Tuning a minibinder against the ribonuclease VapC

The target is VapC from Cyanophyceae, a ribonuclease of a family known from bacterial toxin-antitoxin systems. Its site is mostly helical, with nonpolar side chains lying among arginines and other polar residues. All structures and binding outcomes here were computed, not measured.

Target sequence: MTYLLDSNVCIRLINNSSRAVTTRLAAQQPEDIYVSTITQLELYYGAYRSAQHSRNLEILQRFFSQFTIISLEPETARVAGRIRAELAAIGKPIGPNDLQIAAIAVANNLILVTHNVREFNRVNGLLLEDWDQEEA

Starting binder, 72 residues: MKRGLYFFVTQLYVDKKFAKKGKEPTPRVEKIIEEQFSKFIAILASSSDEDEEDIFEDFLDLLEDLLDEILQ

In the starting model, the binder's first helix and nearby loops reached from the target's A26 and F67 across to its R55 and R62, while the third helix lay against the target's R19 and T23. Each trial altered the running best, initially this design, and only predicted improvements were carried forward.

Trial 1. F56L replaced a ring in the binder's third helix that rested on the target's T23 and A26. Affinity probably sank below that of the running best. The variant had no reliable placement on the target, perhaps because leucine covered these small residues less fully than a broad, flat ring.

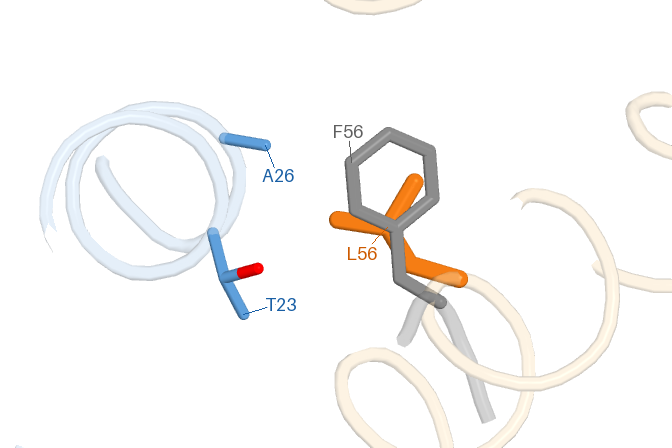
F56L beside the target's T23 and A26, with the old side chain gray, the new one orange and target residues blue. The close-ups each come from a single predicted structure, whose polar contacts are dashed; the text counts only contacts that most of the models share.

Trial 2. V9P changed a first-helix valine that touched the target's A26. Under this substitution, predicted affinity moved sharply downward, and the binding arrangement became uncertain. Proline lacks the backbone NH that helical hydrogen bonding needs, so it may have distorted the helix carrying much of the interface.

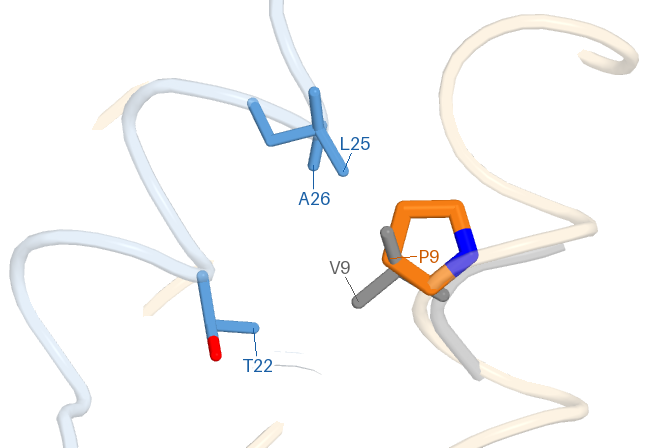
V9P, overlaid on the earlier design's pose, with the target's T22, L25 and A26.

Trial 3. F8Q altered a first-helix ring nestled against the target's F63, Q66 and F67, and L60Q a third-helix leucine lying on its R19. One would expect this variant to bind more weakly than the running best. No dependable pose emerged. Both substitutions traded nonpolar packing for a polar amide, and either could have been responsible.

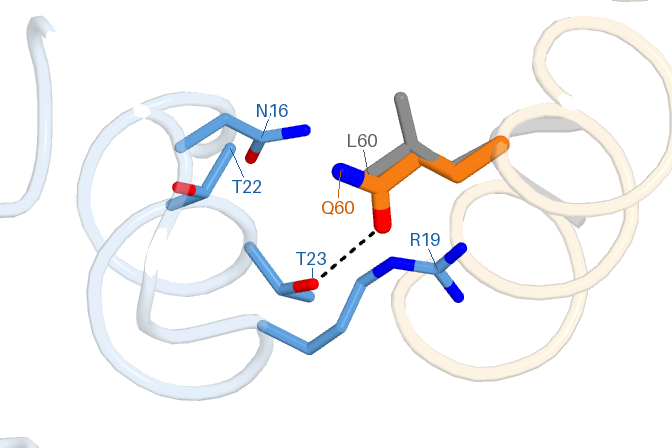
L60Q near the target's N16, R19, T22 and T23.

Trial 4. Y6I exchanged a first-helix tyrosine that covered the target's A26 and A27. Predicted affinity came out behind the running best, with no well-defined complex. Alanines offer a shallow surface, which a flat ring plausibly fitted better than a short, branched side chain.

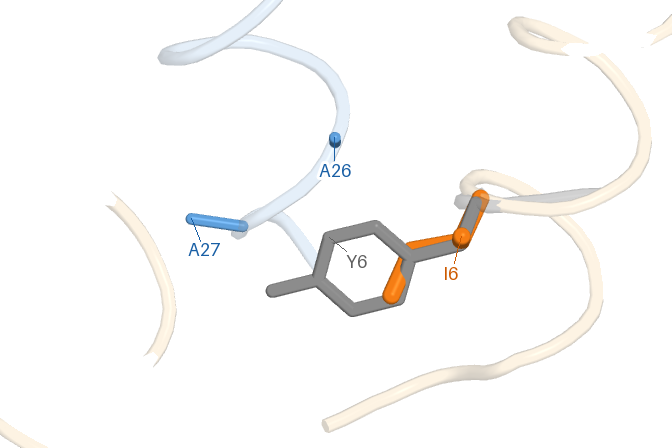
Y6I with the target's A26 and A27.

Trial 5. E53Q neutralized a third-helix glutamate that leaned on the target's T23, close to the like charge of its E135. The substitution seemed to leave predicted affinity intact, and was not kept. Q53 only grazed the target's T23 and R24, and the binder's E24 lost its salt bridge to the target's R55. Any relief from repulsion may have been offset by these losses.

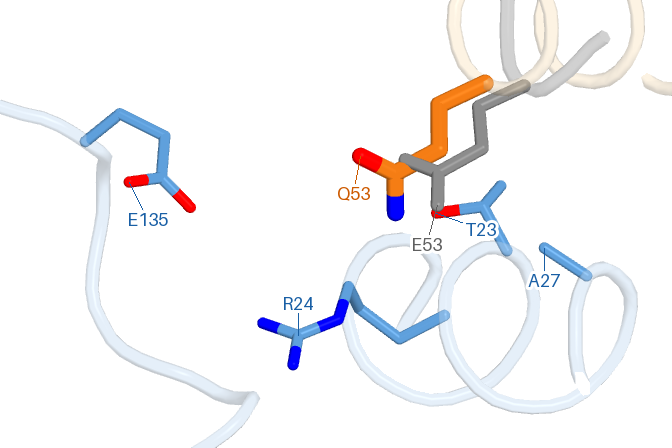
E53Q among the target's T23, R24, A27 and E135.

Trial 6. D61E lengthened a third-helix acid that formed a salt bridge with the target's R19. Relative to the running best, it made the predicted interaction weaker and left the pose in doubt. The charge was unchanged, which suggests that the acid's exact placement mattered.

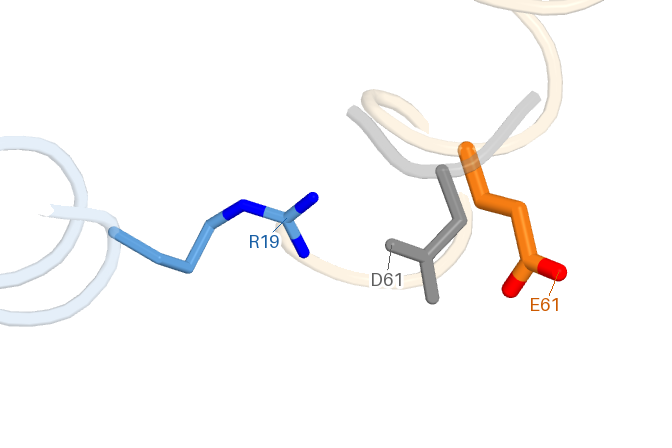
D61E and the target's R19.

Trial 7. K23R changed a loop lysine whose backbone hydrogen-bonded to the target's R55, and L60F enlarged the leucine on its R19. Affinity probably stayed level with the running best, so neither was retained. R23 made no lasting contact, while F60 lay against the target's N16 and R19. Elsewhere, the binder's K16 switched its hydrogen bond from the target's N15 to N56, and the target's R19 lost a hydrogen bond with the binder's Y13 but paired with its E64. Gains and losses apparently balanced.

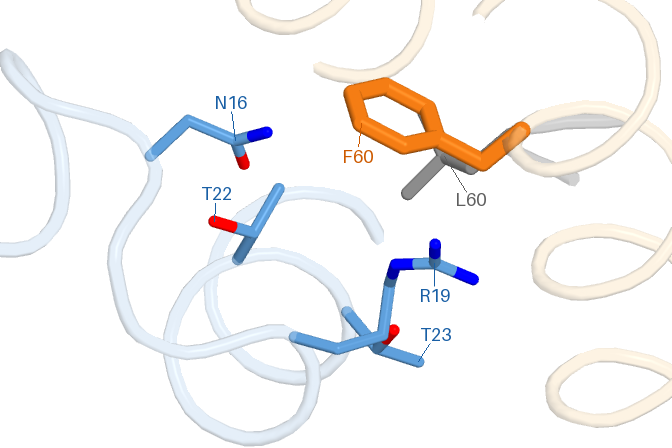
L60F with the target's N16, R19, T22 and T23.

Trial 8. E53D shortened the binder glutamate resting on the target's T23. Under this change, computed affinity moved downward, and the binder could not be placed with confidence. Since glutamine had been tolerated, length may have mattered more than charge here; aspartate is also less comfortable in a helix.

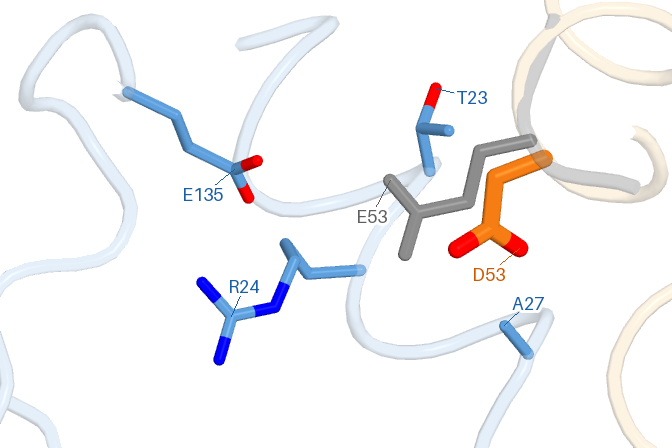
E53D, superimposed on the earlier design's pose, with the target's T23, R24, A27 and E135.

Trial 9. L5V altered a loop leucine tucked among the target's L25, A26, P30 and F67, its backbone hydrogen-bonded to A26 and Q28. One would expect this variant to hold the target less tightly than the running best. Its pose was unresolved. Valine branches right beside the backbone, and may have disturbed those hydrogen bonds or reached too little into the pocket.

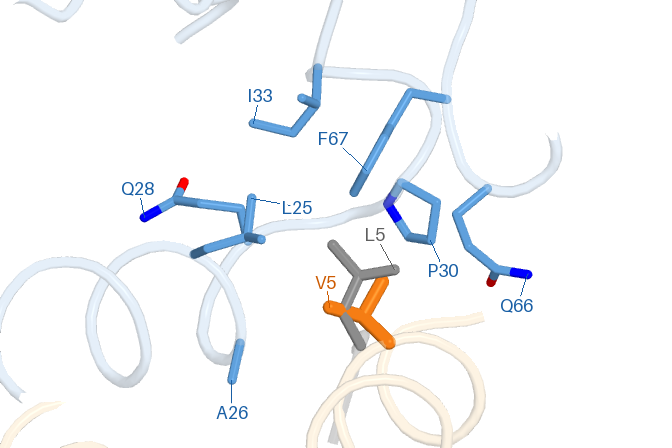
L5V near the target's L25, A26, Q28, P30, Q66 and F67.

Trial 10. Y6V and F8Q replaced the binder's rings on the target's A26 and A27 and on its F63, Q66 and F67, respectively. Predicted affinity came out behind the running best, without a trustworthy pose. This fitted the earlier hints that both positions preferred aromatics, though their separate effects could not be distinguished.

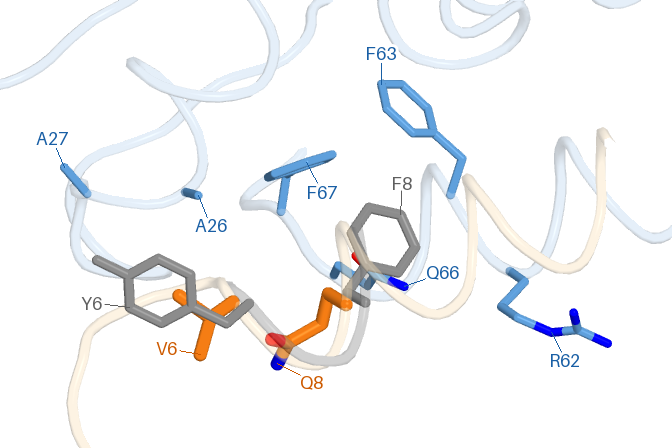
Y6V and F8Q with the target's A26, A27, R62, F63, Q66 and F67.

Trial 11. E57S shrank a third-helix glutamate that lay against the target's R19 and T23. It seemed to enhance predicted affinity, and the variant became the running best. S57 hydrogen-bonded to R19 through both side chain and backbone, and the binder's R3 gained a backbone hydrogen bond to the target's Q29. The glutamate had formed no salt bridge with R19, and the smaller serine probably let the arginine settle closer.

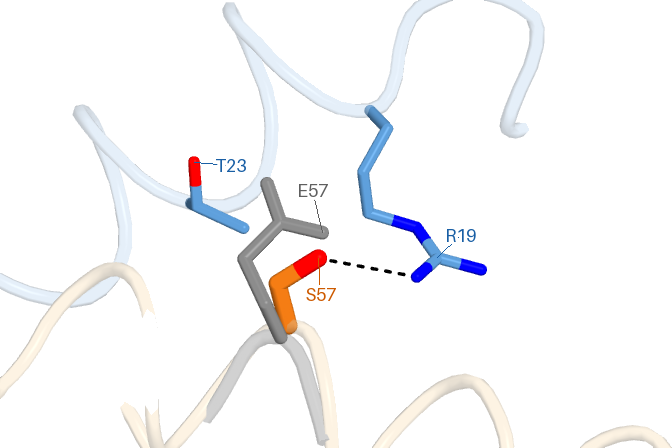
E57S beside the target's R19 and T23.

Trial 12. E24R reversed the charge of a binder loop residue that, in the running best, no longer had a consistent target contact. It made the predicted interaction stronger and was carried forward. R24 formed a salt bridge with the target's E58 and lay along its R55. That pairing apparently outweighed the nearby positive charges of the target's R55 and R62, as well as contacts lost by the binder's R3 and K16.

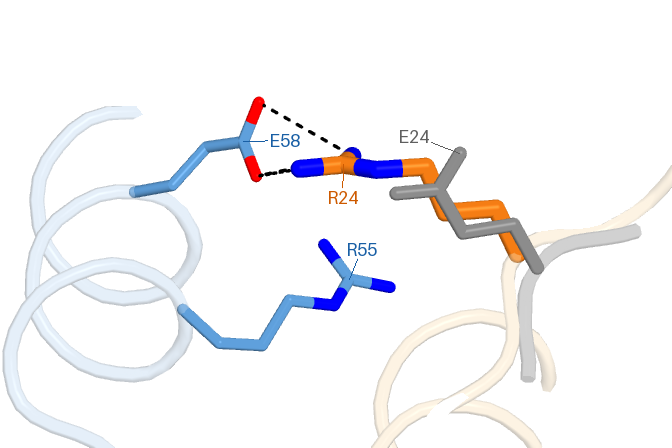
E24R with the target's R55 and E58.

Trial 13. E52I replaced a third-helix glutamate that only brushed the target's A27. Affinity probably stayed level with the running best, which stood. I52 found no regular partner, and the binder lost a backbone hydrogen bond from Y6 to the target's A26, along with E53's packing on the target's R24. A nonpolar side chain presumably had little to grip at this rim.

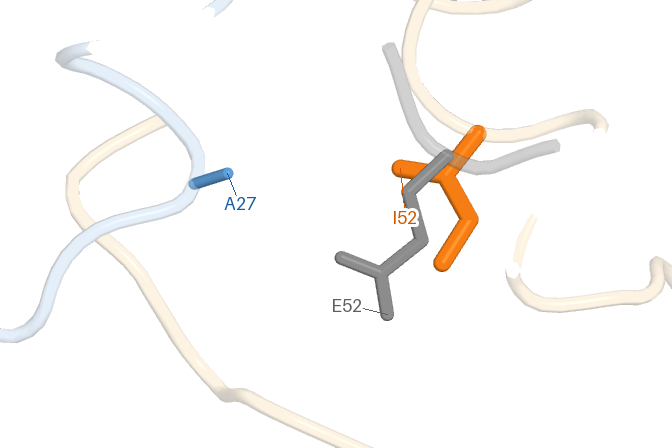
E52I near the target's A27.

Trial 14. A19G removed a first-helix methyl group that touched the target's R55. Predicted affinity did not move appreciably, and the substitution was dropped. G19 barely reached R55, suggesting that the alanine's small contact had contributed little.

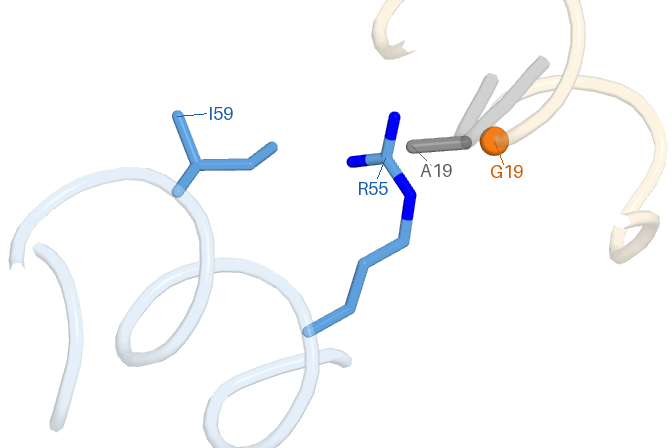
A19G with the target's R55 and I59.

Trial 15. K2M changed a loop lysine skimming the target's Q29, L5H the leucine in its pocket around L25 and P30, and F8W the ring against its F63 and F67. One would expect this variant to bind far more weakly than the running best. No credible complex emerged. Histidine and tryptophan may have crowded neighboring parts of the site, but no single substitution could be blamed.

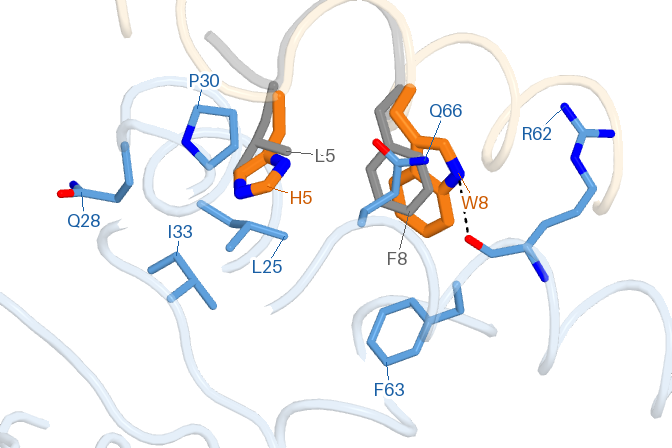
L5H and F8W with the target's L25, Q28, P30, R62, F63 and Q66.

Trial 16. L12Y enlarged a first-helix leucine touching the target's F63, and D61N neutralized the aspartate paired with its R19. Predicted affinity came out far behind the running best, and the pose was unreliable. Crowding by tyrosine, loss of the salt bridge, or both could explain the drop.

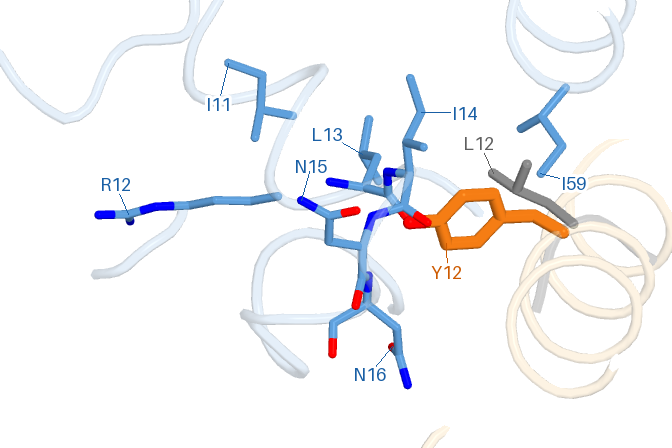
L12Y, laid onto the earlier design's pose, near the target's I11, L13, I14, N15, N16 and I59.

Trial 17. L5N put an amide in place of the binder's pocket leucine, and D15E lengthened a first-helix acid that paired with the target's R62 and hydrogen-bonded to R55 through the backbone. Together they seemed to enhance predicted affinity, and both were kept. N5 preserved the backbone pairing with the target's A26 and Q28 and added hydrogen bonds to Q66 and the backbone of L25 and Q28. E15 kept the aspartate's contacts and reached the target's I59, though it neared the like charge of E58, and the binder's L12 left the target's F63. Asparagine, shaped much like leucine, may have satisfied the pocket's polar rim, but the gain belonged to the pair.

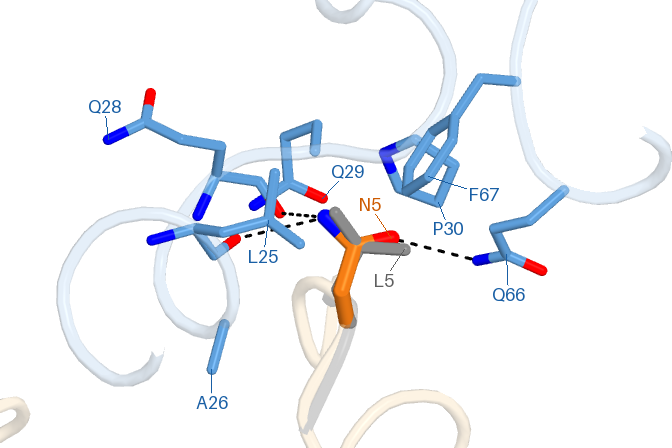
L5N among the target's L25, A26, Q28, P30, Q66 and F67.

Trial 18. Y13F removed the hydroxyl from a first-helix tyrosine that touched and hydrogen-bonded to the target's N16, A19F enlarged the alanine on its R55, and I41E changed a second-helix residue with no persistent target contact. Relative to the running best, the trio made the predicted interaction stronger and was adopted. F13 still rested on N16 without the hydrogen bond, E41 stayed clear of the target, and F19 spread across the target's Q52, R55, N56 and I59. That broader packing was a plausible source of the gain, although A19F was never tested alone.

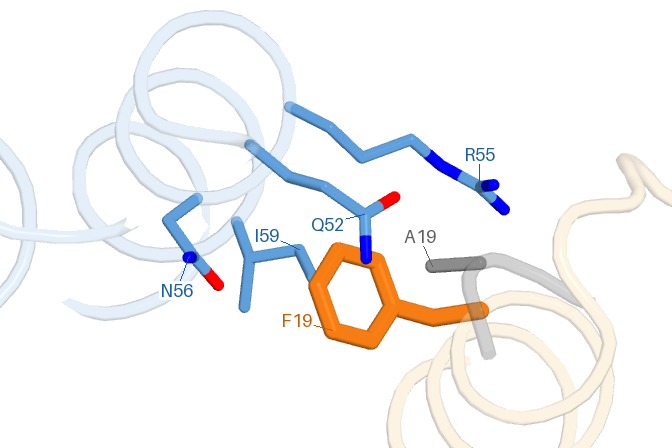
A19F with the target's Q52, R55, N56 and I59.

The best design overall carried L5N, Y13F, D15E, A19F, E24R, I41E and E57S. It had a confidently modelled interface and was predicted to bind far better than the starting design.

Final sequence: MKRGNYFFVTQLFVEKKFFKKGKRPTPRVEKIIEEQFSKFEAILASSSDEDEEDIFSDFLDLLEDLLDEILQ

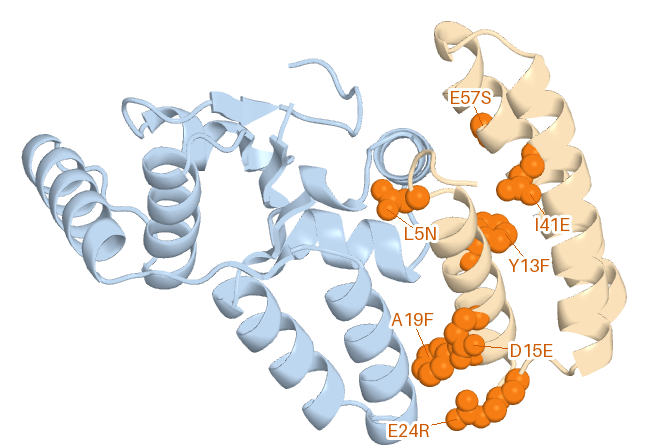
The final complex, with the target pale blue, the binder pale orange and side chains that differ from the start as orange spheres.

For this target, the predictions favor aromatic rings at binder positions 6 and 56, over the shallow surface around the target's A26, with an unbroken helix through V9. Less directly, they favor keeping the binder's F8 against the target's F63 and F67, and leucine at position 12. Around the target's R19, they favor a small hydrogen-bonding side chain at binder position 57, a nonpolar one at 60 and aspartate at 61. Near the target's R55, they favor arginine at binder position 24, paired with the target's E58. With support only from combined substitutions, they also favor asparagine at binder position 5, glutamate at 15 to meet the target's R55 and R62, and phenylalanine at 19.

The predictions argue against proline at binder position 9, short branched side chains at 5 and 6, leucine at 56, and even modest changes in acid length at 53 and 61. Larger rings at 8 and 12 also look risky, though neither was tested alone.